# An antibody Fv against a HepT-like protein from Crocosphaera

The binder covered a surface of the Crocosphaera HepT-like domain-containing protein in which helices adjoin loops, and where aromatic and aliphatic side chains lie among charged ones. All structures and effects on binding described here were computed, and none has been tested by experiment.

Target sequence: MKTTKIKERIRQELLEIRETIETTQSYLKKLEEPSSQPYQDALIMAISLCLHSFYTGVERIFQFIARFIDYVEPTGESWHQKLLEQMTLTVPDVRSQVISLSTQTSLDEFRRFRHVVRSVYAYKLEIEPVLELANKATILSQTLEREVNLFLESLP

Starting Fv: VH: QVQLVQSGAEVKKPGASVKVSCKVSGYSITDHNMHWVRQAPGKGLEWMGGFIIELEKPIYAQKFQGRVTMTEDTSTDTAYMELSSLRSEDTAVYYCATNFTKSFTRFNLAPWGQGTLVTVSS VL: QSVVTQPPSVSAAPGQKVTISCSGSSSNFSLAYVSWYQQLPGTAPKLLIYDNNKRPSGIPDRFSGSKSGTSATLGITGLQTGDEADYYCGTVLNRKFPGVFGGGTKLTVL

Computed backbone of the complex, before any changes:
């Protein structure tokens, strides 16, 4: 696959991530409205789905880089964590670092949260962890977008 | 049964080209990546490249870039490897081998062809 | 010189165990999947181990593979004289090395 097509695919996914984060912020704002109080549980579920979609989109970008740039895809029991770690590495003669270690640390919170969302019934999701991550997501997504775009500019 | 049957031995002069064929039976050539590996007398295995179905094109080892061409004819289920500008150092047995895993990020070669001896003599 | 390193030879007596190492200097080797091949004299290579530790059908369980950090290991227990062969590891390291073999290890059964 040519580098220009790789960049295009990743930038398209970044746009989807941006839309997901904007939707998350919209739901956070609705939670602050008194008229939304009867629907608080529904809004928390909607936000949780957005956070799940956010990390799923991030992981798609990283899987695409691992497959088509690195030619090395982690598998096995801990492959989600190994993939995230792989994006912090410089691969000699192939690519620079995709994300910083601080971005990895922040994204790891969302990876673990998505694991929880996949393994419990939606009505059992706790409000406090959902809100904590939702409030962090905008800055993280902006940082991520900046770092990924710098990485893409470093490709020939 | 999956089988890879290669063309017969060839003797070439320096500067010529050789084209080795590998006919696949037991599966469609479009189902798996085909790799080419050579072995000079008394030496180890050397990966030359592979045709990557997902990319619809070959990838080549840097050493052979510019001299090797790998193609596939889906109508006959036959893979081809052509090596140009032959030198005496290119005397080797040339193998085709199937990557039975579909991902090109895995390197799991089975089955192998019987090998084709190419002798380059001046 | 190969970017993936094997000892040039190993030897052991019949019935013993031997291990053959395969190592890479690339940071990506820890994430790579290694396959192992046996080549008996005058024959095409034969897959023994794939994806670090899996055996294809027909390969006896005295052949095993493992991967730890920057090293992969082929283990052969209950050595037989018919095991005397050249052994190669193979992998994808990265986009620069999308296929590579180790230099090979000659196993001698004494």
């Amino acid at each position: 696959m040519k580098t220009t097509k790789i960049k295009e695919r990743i930038r398209q996914e970044l746009l989807e991530i941006r839309e997901t984060i904007e939707t998350t912020q919209s739901y956070l704002k609705k939670l602050e409205e008194p008229s939304s109080q009867p629907y608080q549980d529904a809004l928390i579920m909607a936000i949780s789905l957005c956070l799940h979609s956010f990390y799923t989109g991030v992981e798609r970008i990283f899987q695409f880089i691992a497959r088509f740039i690195d030619y090395v895809e982690p598998t096995g029991e801990s492959w989600h964590q190994k993939l995230l770690e792989q994006m912090t590495l410089t691969v000699p003669d192939v690519r620079s670092q995709v994300i910083s270690l601080s971005t990895q640390t922040s994204l790891d919170e969302f990876r673990r949260f998505r694991h929880v969302v996949r393994s419990v019934y939606a009505y059992k999701l706790e409000i406090e962890p959902v809100l904590e991550l939702a409030n962090k997501a905008t800055i993280l997504s902006q940082t991520l977008e900046r770092e990924v775009n710098l990485f893409l500019e470093s490709l020939p | 049964q999956v089988q890879l049957v290669q063309s017969g031995a060839e003797v070439k002069k320096p500067g010529a080209s050789v084209k080795v064929s590998c006919k696949v039976s037991g599966y469609s050539i479009t189902d798996h990546n085909m790799h080419w590996v050579r072995q000079a007398p008394g030496k180890g295995l050397e990966w030359m490249g592979g045709f990557i179905i997902e990319l619809e094109k070959p990838i080549y080892a840097q050493k052979f870039q510019g001299r090797v061409t790998m193609t596939e004819d889906t109508s006959t289920d036959t893979a081809y490897m052509e090596l140009s500008s032959l030198r005496s150092e290119d005397t080797a047995v040339y193998y085709c081998a199937t990557n039975f895993t579909k991902s090109f990020t895995r390197f799991n070669l089975a089955p192998w062809g019987q090998g084709t001896l190419v002798t380059v003599s001046s | 010189q190969s970017v993936v390193t094997q000892p040039p030879s190993v030897s052991a007596a019949p019935g013993q165990k031997v291990t053959i190492s395969c190592s890479g200097s690339s940071s990506n080797f820890s994430l790579a999947y290694v396959s192992w091949y046996q080549q008996l004299p005058g024959t095409a290579p034969k897959l023994l181990i794939y994806d670090n530790n899996k055996r294809p059908s027909g390969i006896p369980d005295r052949f095993s593979g493992s991967k730890s950090g920057t090293s992969a290991t082929l283990g052969i227990t209950g050595l037989q004289t018919g095991d005397e062969a050249d052994y190669y590891c193979g992998t994808v390291l990265n986009r620069k090395f999308p296929g590579v073999f180790g230099g090979g290890t000659k196993l001698t059964v004494l």

Residues are numbered sequentially along each chain, without an antibody numbering scheme. Each round mutated the best design so far and was compared with it.

## The light-chain loops and target residues 68–94

The first round introduced light-chain R95→V in CDR-L3. The arginine had packed against target I69, Y71 and V94, with a backbone-to-backbone hydrogen bond to D70. The calculation disfavored the mutation, and R95 was kept. No reliable binding pose emerged, perhaps because valine is too short to span those residues.

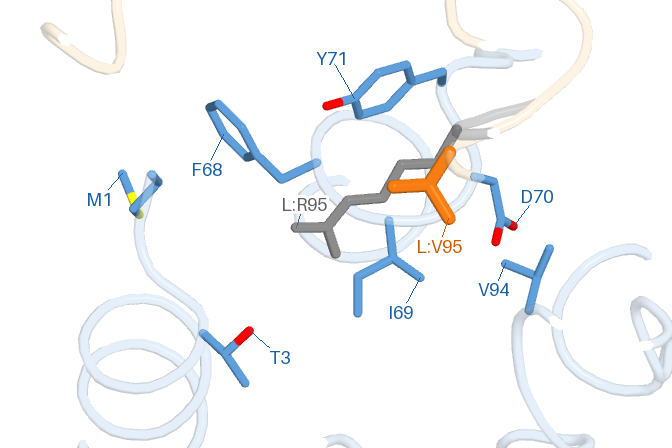
Light-chain R95→V near target I69, D70, Y71 and V94, with the old side chain gray, the new one orange and the target blue. These views use one predicted model apiece and draw its polar contacts as dashes; the description keeps to bonds found in a majority of the models.

Light-chain Y33→G removed a CDR-L1 tyrosine that had rested on target T75 and hydrogen-bonded to it, backbone included. The modelled interface improved greatly, and the mutation was carried forward. Glycine made no lasting contact, but heavy-chain L55, T105 and R106 gained packing on target Y71, V72 and T75, respectively, although R106 lost its hydrogen bond to T75 and light-chain P98 its packing on Y71. The bulky ring may have kept the neighboring loops from settling.

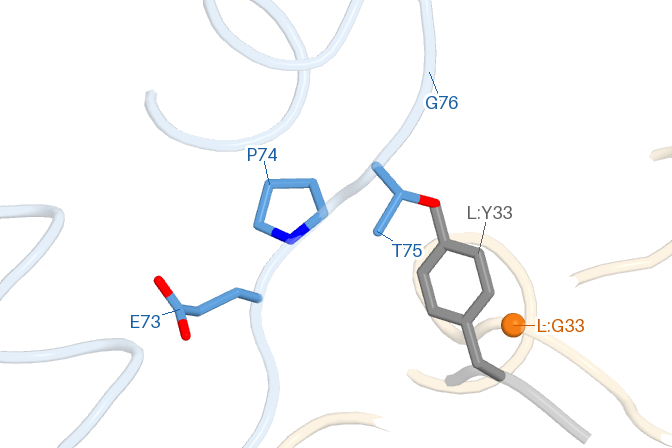
Light-chain Y33→G beside target E73, P74, T75 and G76.

Next came light-chain N94→H, where the asparagine had only grazed target D70, Y71, V72 and V91. This was predicted to be beneficial and was retained. Histidine packed on V91, and its longer reach plausibly outweighed the loss of a salt bridge between light-chain K96 and target D93.

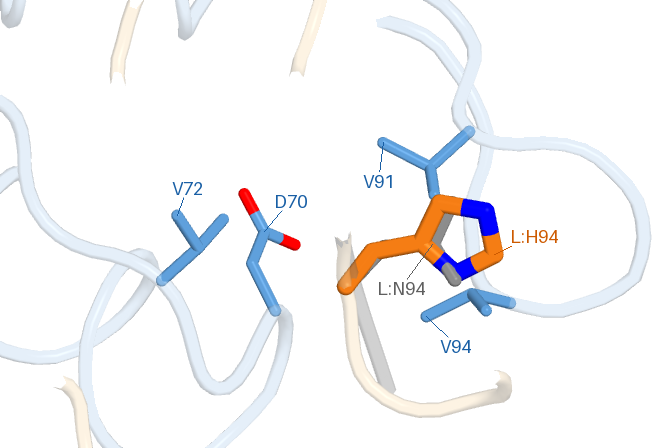
Light-chain N94→H near target D70, V72, V91 and V94.

Light-chain R95→I replaced an arginine that now hydrogen-bonded to target Y71 and the backbones of F68, I69 and D70, while packing on Y71 and V94. The variant scored far below the best design so far and was dropped. Isoleucine preserved the packing but none of the hydrogen bonds, suggesting that the site needs arginine's polar groups as well as its hydrocarbon stem.

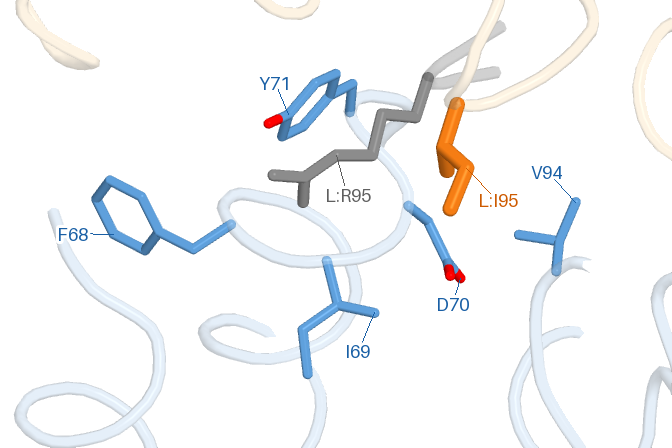
Light-chain R95→I with target F68, I69, D70, Y71 and V94.

The fifth round combined heavy-chain L55→T with light-chain V92→T and H94→P. The leucine had lain against target F68 and Y71, the valine against V72, and the histidine against V91. The modelled interface deteriorated sharply, and the set was discarded. With no dependable pose, added polarity at hydrophobic contacts and proline's backbone constraint remained possible but inseparable causes.

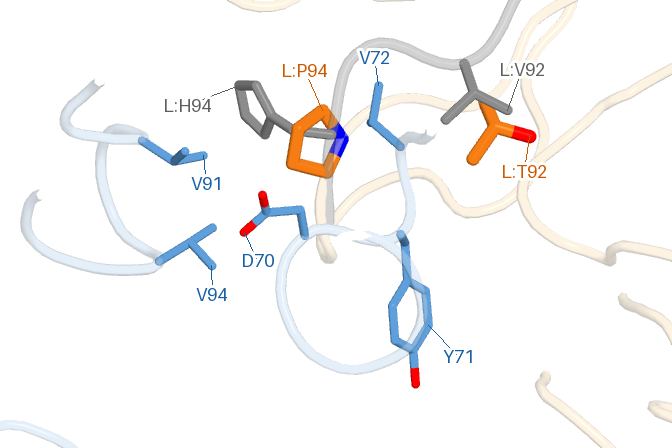
Light-chain H94→P and V92→T near target Y71, V72, V91 and V94.

Light-chain V92→M, R95→Y and P98→K were then applied together. V92 had packed on target V72, R95 had bonded along F68–Y71, and P98 had brushed Y71. The combination was computed to be strongly unfavorable and was rejected. Its pose was uncertain, and although the result agreed with the earlier replacements of R95, no single mutation could be blamed.

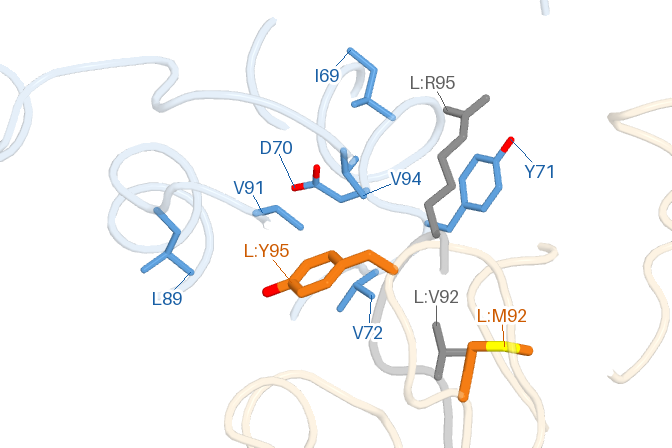
Light-chain R95→Y and V92→M near target D70, Y71, V72 and V94.

Light-chain A32→E lengthened a residue that had scarcely reached target V72 and T75. It was predicted to be deleterious, so alanine stayed. Glutamate packed on V72 and P74 and hydrogen-bonded to T75, while light-chain F29 gained target V72, Q86 and L89 and light-chain L31 lost P74 and Q86. The contacts alone did not explain the result, though partly burying a charge may have been costly.

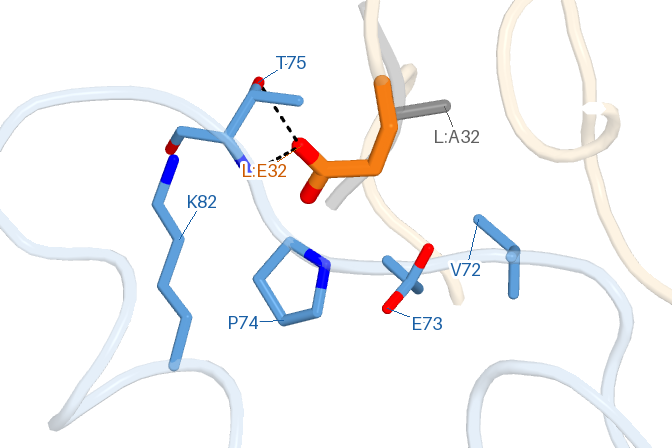
Light-chain A32→E beside target V72, P74 and T75.

## The heavy-chain loops and their light-chain neighbors

Heavy-chain N33→D altered a CDR-H1 residue with no persistent target contact. The mutation was predicted to be neutral and was not adopted in this round. Aspartate also stayed clear of the target, and new packing of heavy-chain F104 on target F68 brought no evident advantage.

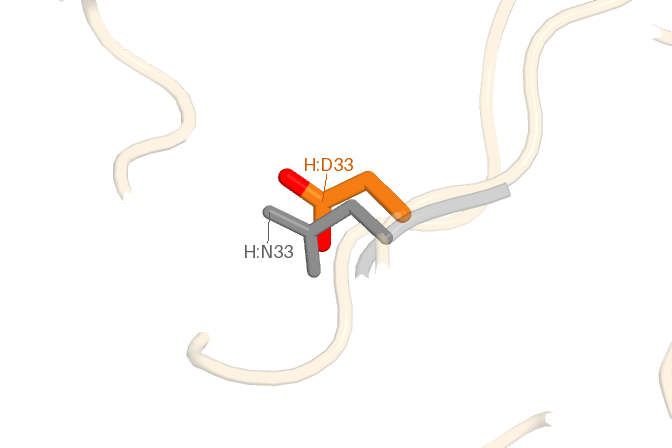
Heavy-chain N33→D, with no target residue near enough to draw.

The ninth round joined heavy-chain S103→G and F104→K to light-chain L31→Y. S103 had hydrogen-bonded to target R67, F104 had packed on R67 and Y71, and L31 had contacted P74, K82, Q86 and the T75 backbone. The calculation strongly disfavored the variant, which was set aside. It could not be placed with confidence. Exchanging an aromatic ring for a positive charge beside R67 was one plausible cause, but was not tested alone.

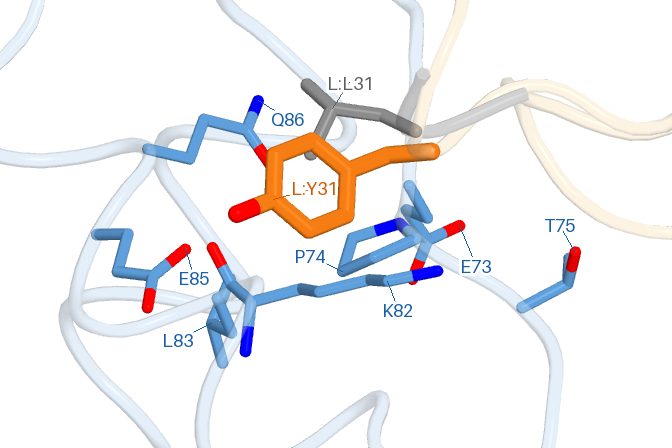
Light-chain L31→Y, laid onto the earlier design's pose, near target P74, T75, K82 and Q86.

Heavy-chain T105→V exchanged a hydroxyl for a methyl group in CDR-H3. The threonine had packed on target R67, Y71, V72 and E73 and hydrogen-bonded to E73. The modelled interface deteriorated markedly, and threonine was kept. Valine preserved the packing but lost the hydrogen bond, and a new salt bridge from heavy-chain R106 to E73 did not compensate. Because the two side chains are nearly identical in shape, the hydroxyl was probably decisive.

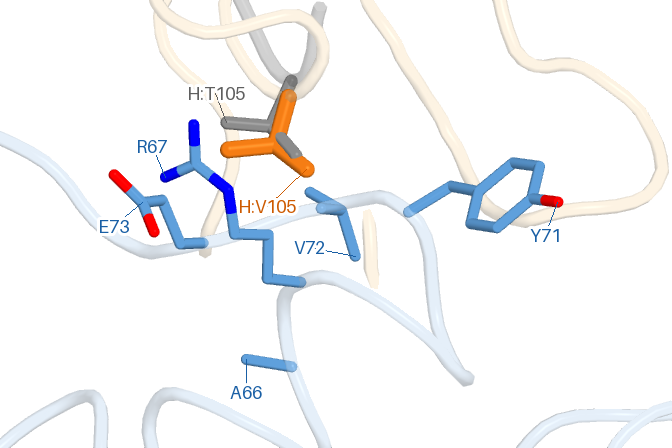
Heavy-chain T105→V against target R67, Y71, V72 and E73.

## The light chain and the patch around target V91

Heavy-chain N33→D was next combined with light-chain N28→L and H94→N. N33 had lacked a stable contact, N28 had skimmed target V72, L89 and V91, and H94 had packed on V91. The calculation favored this variant, and all three mutations were carried forward. L28 packed on target D70, V72, Q86 and V91, N94 reached both V91 and V94, and D33 remained uninvolved. Nearby contacts shifted, with heavy-chain R106 gaining a hydrogen bond to the target E73 backbone and light-chain R95 losing one to I69. Leucine's fit to a partly hydrophobic patch offered a likely explanation, although its contribution was never isolated.

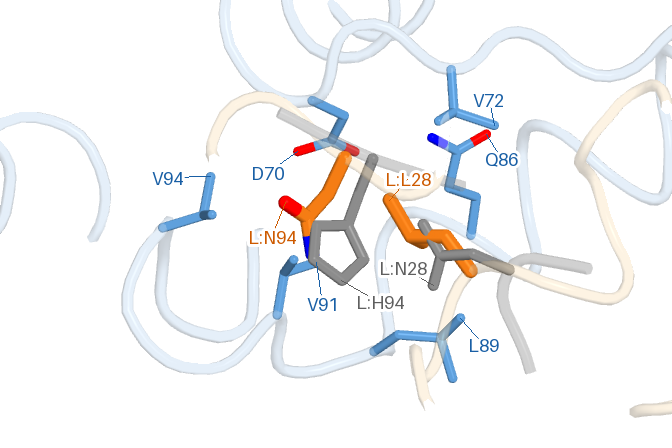
Light-chain H94→N and N28→L near target D70, V72, Q86, V91 and V94.

Light-chain N94→Y enlarged the residue lying on target V91 and V94. It scored about level with the best design so far, which stood. Tyrosine added target P92, but light-chain L28 lost D70 and V72, so gains and losses may have cancelled.

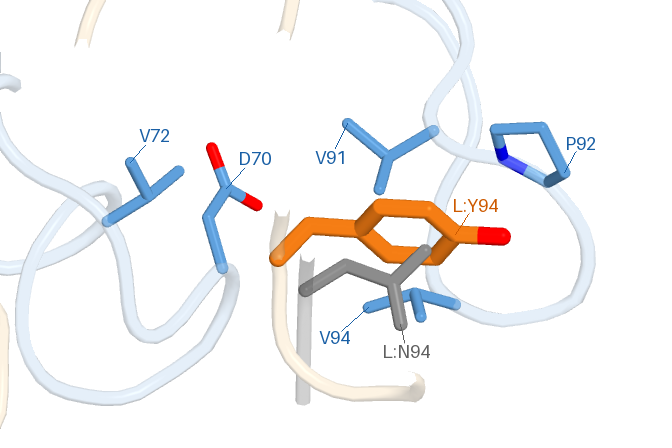
Light-chain N94→Y near target V91, P92 and V94.

Light-chain L31→H replaced a leucine resting on target K82 and Q86. The predicted effect was neutral, and leucine remained. Histidine kept both contacts, added P74 and hydrogen-bonded to the K82 backbone, perhaps merely repaying the cost of taking a polar ring out of water.

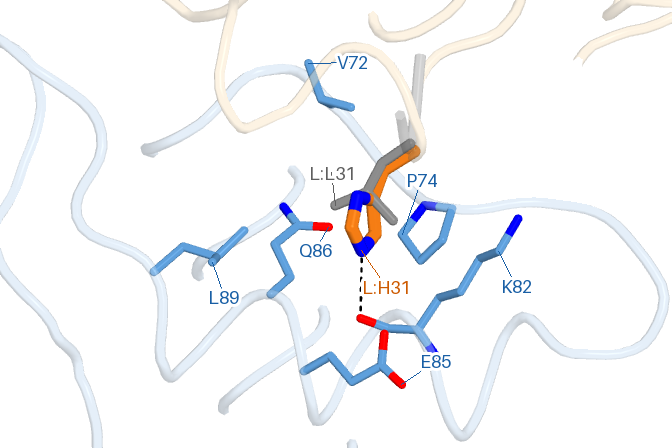
Light-chain L31→H beside target P74, K82 and Q86.

Light-chain L93→F changed a residue in marginal contact with target V72. The calculation was indifferent, and the mutation was not kept. Phenylalanine was equally peripheral, suggesting that this position contributes little directly.

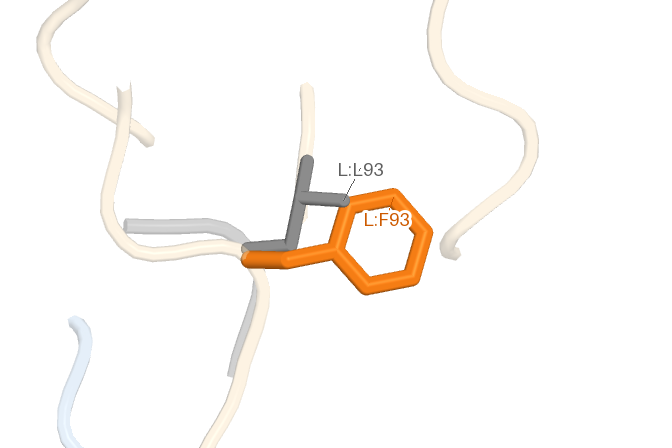
Light-chain L93→F, with no target residue within drawing range.

Light-chain N94→T placed a β-branched side chain where asparagine had packed on target V91 and V94. It scored below the best design so far and was rejected. Threonine held V91 but lost V94, possibly because it has less reach than asparagine, histidine or tyrosine.

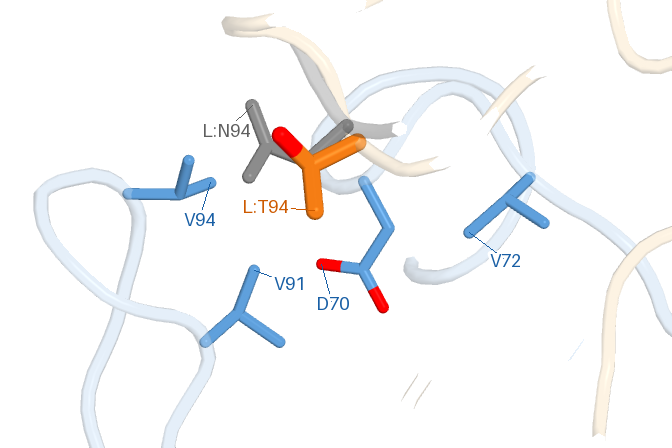
Light-chain N94→T near target V91 and V94.

## The interface as a whole

The best design overall came from the eleventh round and differed from the start by light-chain N28→L and Y33→G and heavy-chain N33→D. It scored far above the starting Fv, with a confidently predicted interface.

Final Fv: VH: QVQLVQSGAEVKKPGASVKVSCKVSGYSITDHDMHWVRQAPGKGLEWMGGFIIELEKPIYAQKFQGRVTMTEDTSTDTAYMELSSLRSEDTAVYYCATNFTKSFTRFNLAPWGQGTLVTVSS VL: QSVVTQPPSVSAAPGQKVTISCSGSSSLFSLAGVSWYQQLPGTAPKLLIYDNNKRPSGIPDRFSGSKSGTSATLGITGLQTGDEADYYCGTVLNRKFPGVFGGGTKLTVL

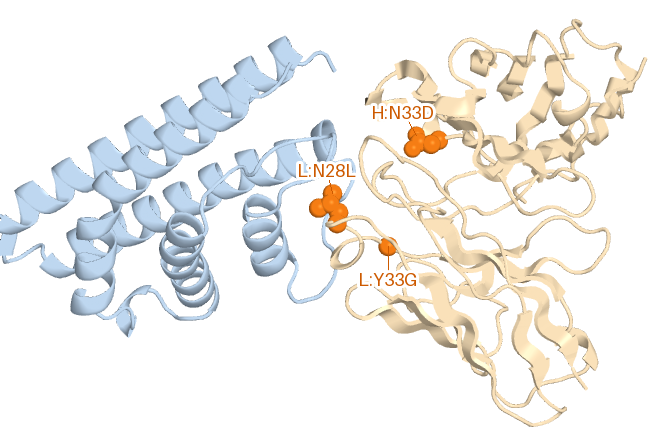
The final complex, with the target pale blue, the binder pale orange and side chains differing from the start as orange spheres.

The predictions favored a binder that grips target R67–E73 with both packing and hydrogen bonds. Light-chain 95 called for arginine, bonding to the target backbone there, and heavy-chain 105 for threonine, with a hydroxyl for E73. Hydrophobic heavy-chain L55, I59 and F104 covered target F68 and Y71, and heavy-chain E54 paired with R67, although none was varied alone. Around target V91, the preferred design offered leucine at light-chain 28 and enough reach at light-chain 94, where asparagine and tyrosine performed alike. Beside target T75, glycine at light-chain 33 was strongly preferred to tyrosine. The calculations argued against bulk at that position, glutamate at light-chain 32, threonine at light-chain 94, and purely hydrophobic replacements for light-chain R95 or heavy-chain T105.